# Editing a minibinder against a YceI family protein

Target, a YceI family protein from Sphingomonadaceae (possibly one domain of it): MSTPRKTLSLSRVVAPAEGPALTGDAQIIAQAVRRKLAITAVYNRTSMVIAPHILYTKHDDLFIDGVVTLRDGKVPAEPKLGTFKLAGLNNVSLTVDSFTVQPFYDPADAKYEGVTVAKVD

Starting binder, 63 residues: MEEKVRRVAREYAKYAVGWGFEQWFYTVAHEVERRFGDVTKEQYREIERIAREEYEEYLEAQQ

Structure prediction before any mutation:
Amino acid sequence: MSTPRKTLSLSRVVAPAEGPALTGDAQIIAQAVRRKLAITAVYNRTSMVIAPHILYTKHDDLFIDGVVTLRDGKVPAEPKLGTFKLAGLNNVSLTVDSFTVQPFYDPADAKYEGVTVAKVD
Amino acid sequence: MEEKVRRVAREYAKYAVGWGFEQWFYTVAHEVERRFGDVTKEQYREIERIAREEYEEYLEAQQ
């Protein structure tokens, strides 16, 4: 038996993680994903509002897949799920603006077979 | 590997200008892994090199 020393509990939800530790930005994004709230951020010098659908790891880095709803203040011509490396996001802030999960998001996609930190639903 | 990467990059080319290289590249790279299986970190770096060539060729063709 072992809840040993335990990683999971013990302790709690704030126990040290075994993979990359969640930073403050990752915690904000995980909350946004779970509550379906948009975030604001700057990525590649571009200001964005993003509807984050899933936060996951790949190759030891954290990524989100999300739909950009505003890019430098303009609505993109077509919604599309894009991939963002979390470390490249700056000035991450949670908003109070909820979003609806887009129908082209498929949580069963093989793309997400790695470690999921948070996902909508 | 190289032809598979170029094929995916070309399918996503229309997003290159609006998205910028990094968003576009991570999207392309993860789509390659979705279709063809996960790659090593060394292969991931090779995917980036190939994708950058396609990205730059596409941007030059837009001018």

The target site combines strand residues, including Tyr43, Tyr56, Lys58, Phe63 and Arg71, with loop residues such as His59, Lys80 and Lys111. All structures and outcomes here are computed predictions, not laboratory measurements.

Each trial edits the parent sequence, the best binder so far. The first parent is the starting binder, which has no reliable placement on the target.

## Trial 1: Y26R and V39L

Problem: Do Y26R and V39L tighten or loosen predicted binding?

Solution: They loosen it. Binder helix 2 trades an aromatic ring for a positive charge, and a loop valine grows. Neither binder docks reliably, so contacts offer no explanation.

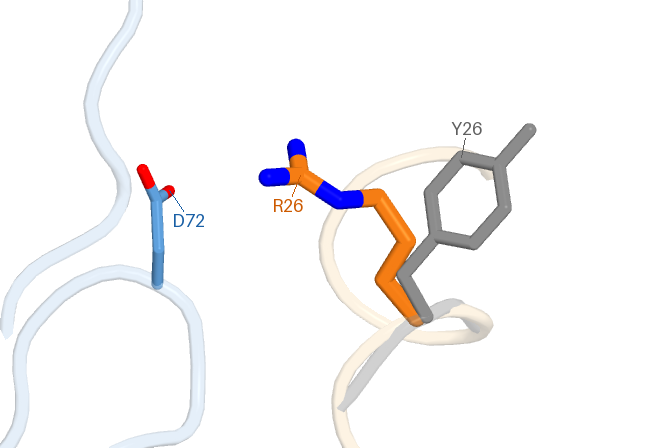
Y26R near target Asp72, old binder overlaid on the new pose, with the old side chain gray, the new orange and target residues blue. Here and below, any dashes link polar atoms that lie close in one sampled model; the description keeps to bonds found in a majority of the models.

## Trial 2: K41F

Problem: Does K41F retain, exceed or fall short of the parent's predicted binding?

Solution: It falls short. An aromatic ring replaces a lysine in binder helix 3, but with placement still uncertain, the cause is unclear.

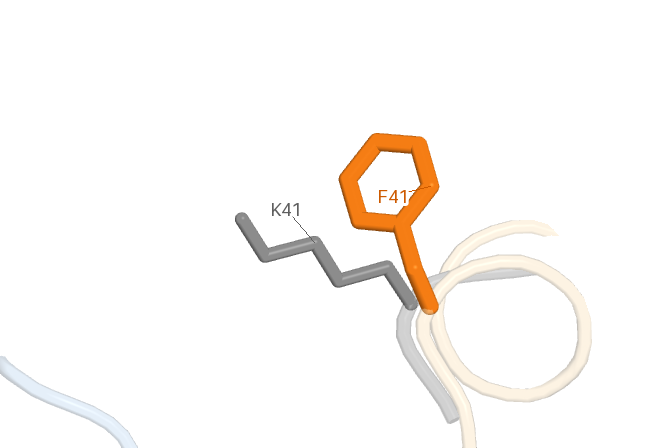
K41F, old binder overlaid on the new pose, with no target residue close enough to draw.

## Trial 3: Y15R

Problem: Should Y15R be avoided?

Solution: Yes, predicted binding drops. Binder helix 1 swaps a ring for a flexible, charged side chain, with no dependable contacts to compare.

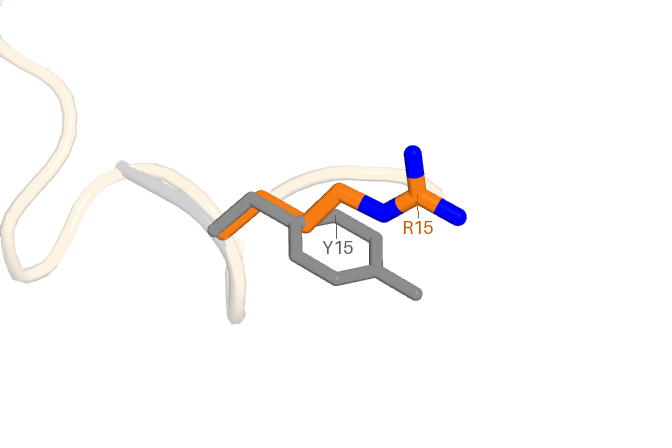
Y15R, old binder overlaid on the new pose, with no target residue within drawing range.

## Trial 4: K41M

Problem: Is K41M expected to keep, gain or lose binding?

Solution: It is likely to lose binding. Methionine, like phenylalanine, removes the charge at binder position 41, though without a settled pose this says little about the interface.

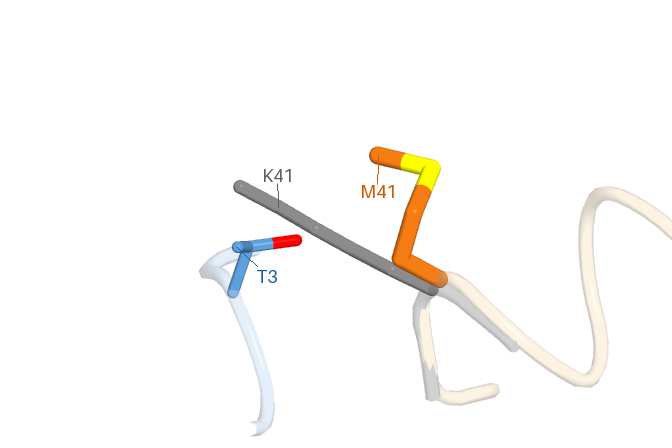
K41M near target Thr3, old binder overlaid on the new pose.

## Trial 5: R34G

Problem: Is the R34G variant predicted to bind more tightly or more loosely?

Solution: Far more tightly, and it becomes the parent sequence. The binder now docks in a defined way, with Gly34 in helix 2 just grazing target Asp109, Ala110 and Lys111. Glycine has no side chain to contribute, so the gain probably comes from removing an arginine that crowded this loop.

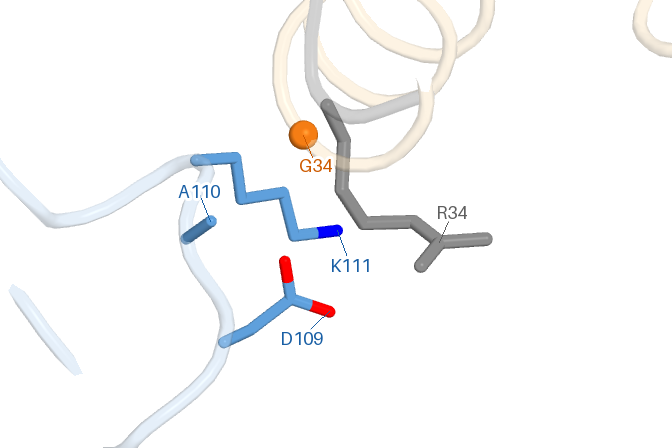
R34G beside target Asp109, Ala110 and Lys111.

## Trial 6: E22D and V39F

Problem: How does predicted binding with E22D and V39F compare with the parent's?

Solution: It falls far short, and the pose becomes uncertain. In the parent, Glu22 in helix 2 rests against target Tyr43, while loop residue Val39 brushes target His59. One side chain shortens and the other swells, and this trial cannot separate their effects.

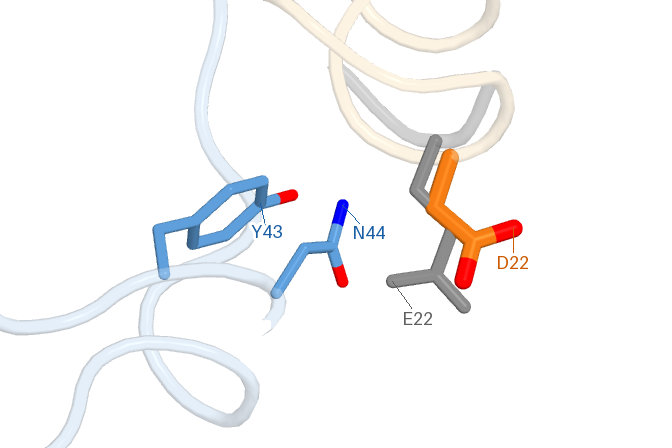
E22D by target Tyr43 and Asn44, overlaid on the parent's pose.

## Trial 7: E33K

Problem: Is E33K an edit to avoid?

Solution: Yes, predicted binding drops sharply and reliable docking is lost. Binder Glu33, in helix 2, forms a salt bridge with target Lys58 and both hydrogen-bonds to and leans on target His59. Lysine cannot supply that acidic group, which likely anchors the helix.

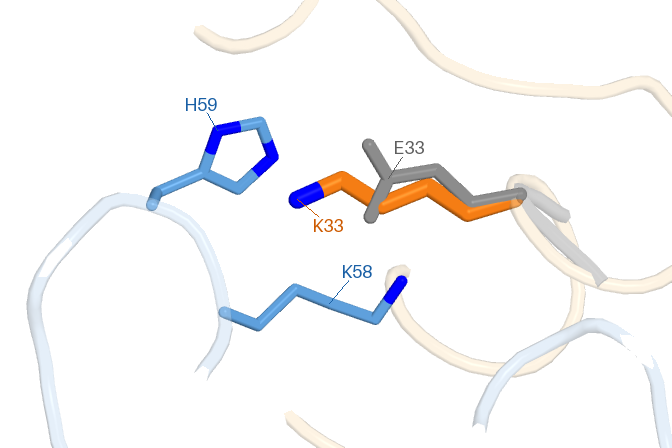
E33K by target Lys58 and His59, overlaid on the parent's pose.

## Trial 8: Y12D

Problem: Is Y12D likely to keep, gain or lose binding?

Solution: It is expected to keep about the same binding, and is not carried forward. In binder helix 1, tyrosine's packing against target Lys80 gives way to a salt bridge. Binder Glu31 also switches its salt bridge from target Lys111 to Lys80, leaving the like charge of target Asp109. These exchanges appear to balance.

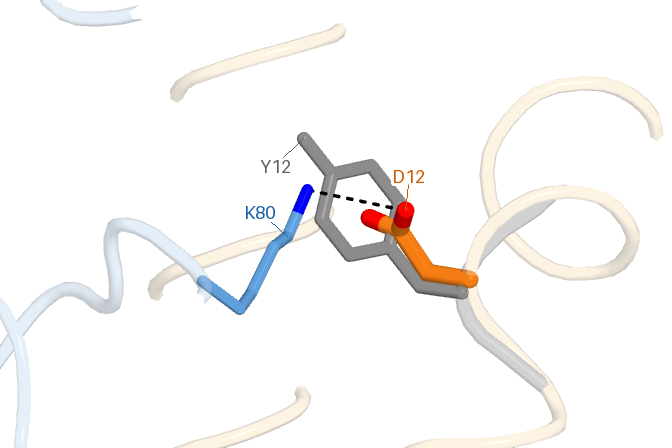
Y12D beside target Lys80.

## Trial 9: Q23E and Y26F

Problem: Do Q23E and Y26F make modelled binding tighter or looser?

Solution: Much looser, with no trustworthy pose. In the parent's helix 2, Gln23 lies against target Tyr43 and Phe84 and hydrogen-bonds to target Arg71, while Tyr26 meets target Phe63, Thr83 and Lys85. A new charge among aromatic rings or the lost hydroxyl could be responsible.

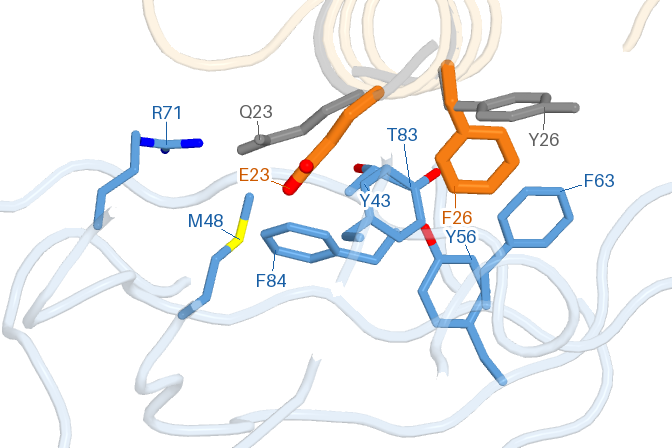
Q23E and Y26F among target Tyr43, Phe63, Arg71, Thr83 and Phe84, overlaid on the parent's pose.

## Trial 10: E33T

Problem: Does E33T match the parent's predicted binding?

Solution: It falls well below, with placement unresolved. Threonine is short and neutral, so it cannot reproduce the salt bridge to target Lys58. Losing glutamate's contacts seems costly even without charge reversal.

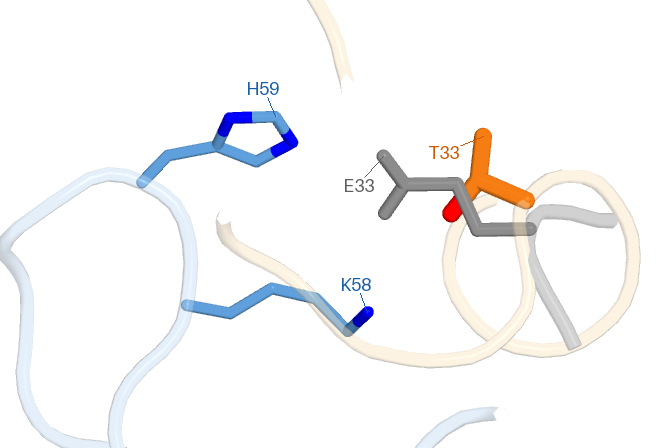
E33T by target Lys58 and His59, overlaid on the parent's pose.

## Trial 11: Q23M

Problem: Should Q23M be avoided?

Solution: Yes, predicted binding plunges and the pose is no longer dependable. Methionine is similar in size to glutamine but lacks the amide that hydrogen-bonds to target Arg71. Nonpolar packing against target Tyr43 and Phe84 apparently is not enough.

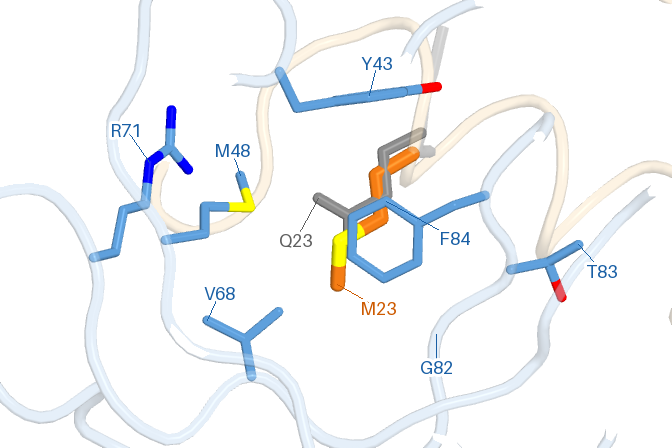
Q23M among target Tyr43, Arg71 and Phe84.

## Trial 12: E22D and E33D

Problem: What is expected when E22D and E33D are combined?

Solution: A large loss of predicted binding, and of the defined pose. Both binder acids keep their charge but shorten by one carbon. Reach toward target Tyr43, or toward target Lys58 and His59, may matter, but neither edit is isolated here.

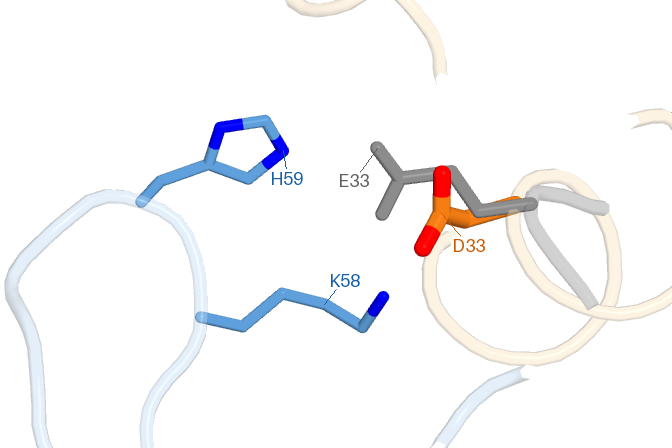
E33D by target Lys58 and His59, overlaid on the parent's pose.

## Trial 13: E33R

Problem: Does E33R tighten or loosen predicted binding?

Solution: It loosens it greatly, leaving no reliable placement. Arginine has length but puts a positive charge near target Lys58. Every replacement so far suggests that binder position 33 needs both glutamate's charge and its reach.

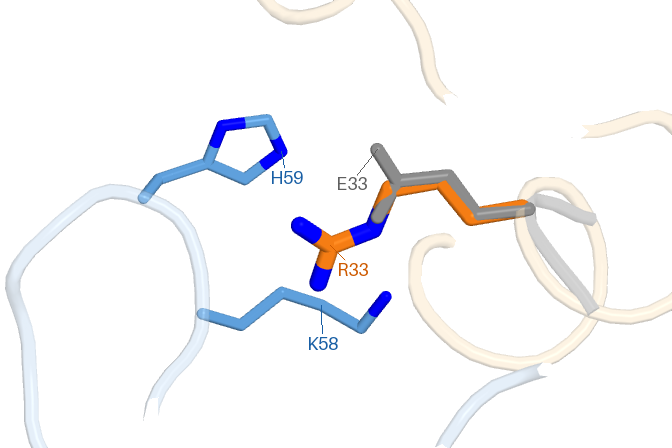
E33R by target Lys58 and His59, overlaid on the parent's pose.

## Trial 14: W19F and G34H

Problem: Do W19F and G34H retain, exceed or fall short of the parent's predicted binding?

Solution: They fall far short, and docking becomes uncertain. The parent's loop residue Trp19 spreads across target Arg71, Lys80 and Gly82, and phenylalanine offers less surface. Histidine restores bulk where Gly34 skims the target's Asp109 to Lys111 loop. Either change could account for the loss.

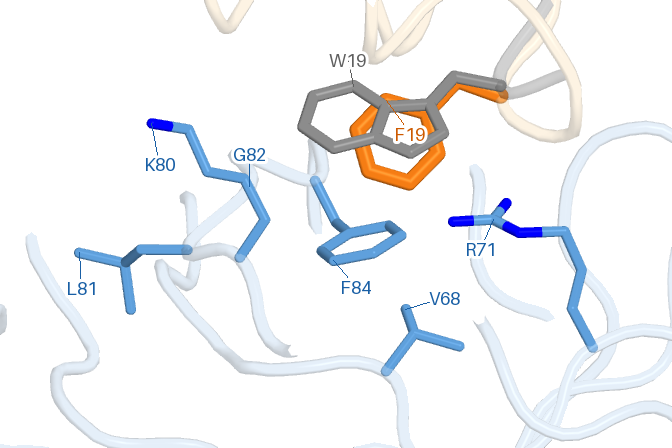
W19F by target Arg71, Lys80 and Gly82, overlaid on the parent's pose.

## Trial 15: G20P and D38R

Problem: Should G20P with D38R be avoided?

Solution: No, the pair improves predicted binding and both edits enter the parent sequence. Binder Gly20 has no consistent target contact, whereas Pro20 nestles against target Thr46 and Met48 and may stiffen its loop. In another binder loop, Asp38's salt bridge with target Lys58 gives way to Arg38 lying against target His59 and pairing with target Glu113. Neither edit can be credited alone.

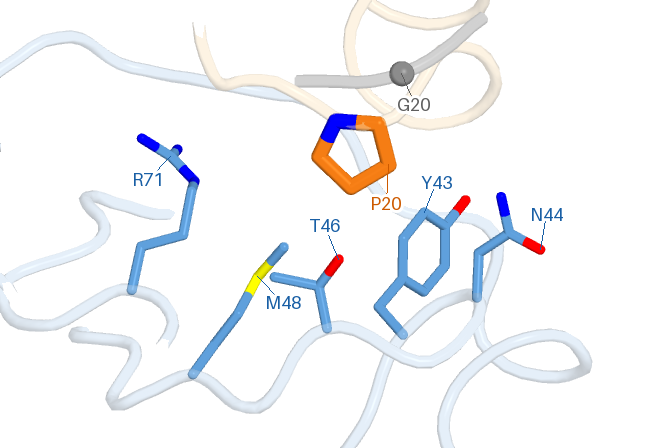
G20P near target Thr46 and Met48.

## Trial 16: E22D

Problem: Is E22D alone expected to keep, gain or lose binding?

Solution: It is predicted to keep it, and the parent stays unchanged. Both acids rest on target Tyr43 and hydrogen-bond to target Asn44. This points toward V39F and E33D as the causes of the losses in trials 6 and 12, although the parent has changed since then.

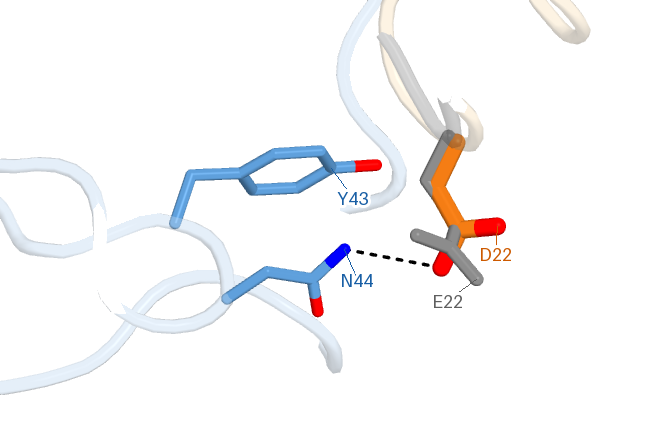
E22D beside target Tyr43 and Asn44.

## Trial 17: Q23K and H30D

Problem: With Q23K and H30D, is predicted binding tighter or looser?

Solution: Far looser, without a dependable pose. Lysine replaces Gln23's hydrogen-bonding amide with a positive charge near target Arg71. Aspartate removes the ring of binder His30, in helix 2, which hydrogen-bonds to target Tyr56 and fits against target Tyr56, Lys58, Phe63 and Thr83. Both changes are plausible causes.

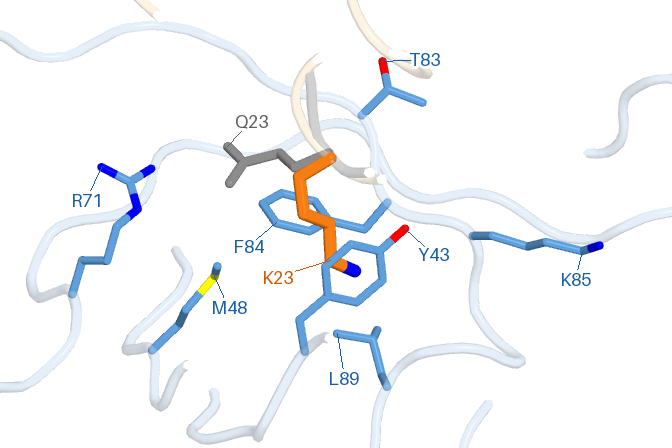
Q23K among target Tyr43, Arg71 and Phe84, overlaid on the parent's pose.

## Trial 18: Y44M

Problem: How does Y44M measure up to the parent's predicted binding?

Solution: It exceeds it and becomes the parent sequence. In binder helix 3, Tyr44 presses against target His59, whereas Met44 makes only slight contact. Reduced contact does not itself explain a gain, though a slimmer side chain may let its neighbours settle around the histidine.

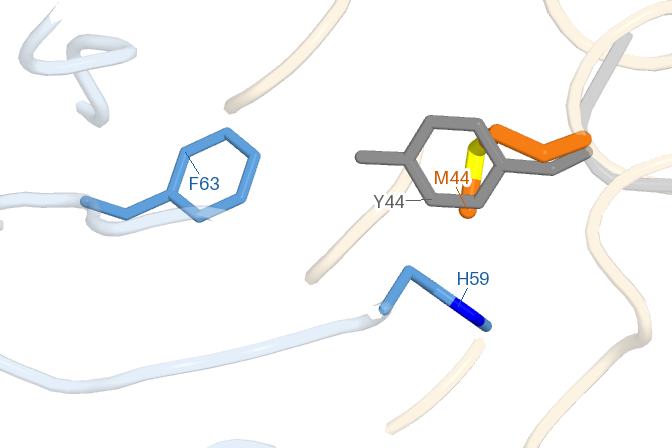
Y44M near target His59 and Phe63.

## Trial 19: V39H

Problem: Is V39H best avoided?

Solution: Yes, predicted binding drops steeply and the placement becomes unreliable. The binder's Val39 only brushes target His59, so lost contact explains little. A larger side chain may distort this loop, consistent with the poorer variants carrying leucine or phenylalanine here alongside other edits.

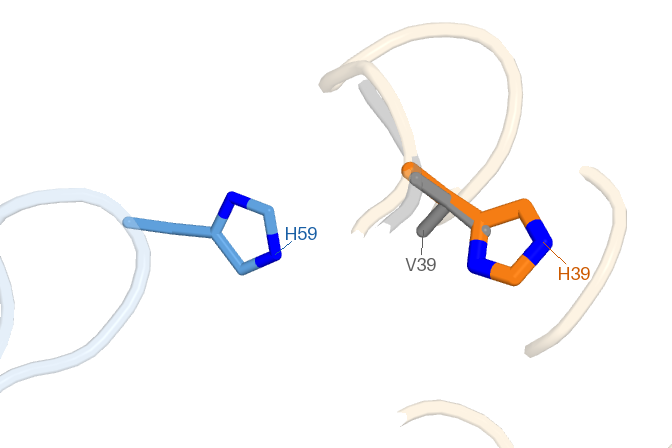
V39H by target His59, overlaid on the parent's pose.

## What this target wants from a binder

The best design carries G20P, R34G, D38R and Y44M. It has a confidently modelled interface and is predicted to bind far better than the starting binder.

Final sequence: MEEKVRRVAREYAKYAVGWPFEQWFYTVAHEVEGRFGRVTKEQMREIERIAREEYEEYLEAQQ

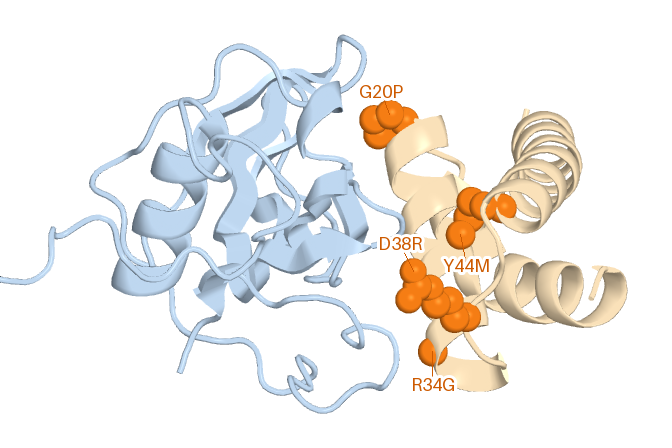
The final complex, target pale blue and binder pale orange, with side chains that differ from the start as orange spheres.

The predictions favor an interface centred on binder helix 2. Position 23 needs a neutral amide for target Arg71, position 33 a full-length glutamate for target Lys58 and His59, and position 34 minimal bulk. Position 22 accepts either acid. The rings of binder Trp19, Tyr26 and His30 provide broad packing, though none is tested alone.

Around this core, the predictions favor binder Pro20 with Arg38, and methionine over tyrosine at 44. In the final model, binder Lys14 and Tyr15 engage target Glu78, binder Lys41 pairs with target Asp60, and binder Tyr12 meets target Lys80, where aspartate does about as well in an earlier parent.

The changes to avoid, by these predictions, are replacing binder Gln23 or Glu33, restoring bulk at 34 and enlarging Val39.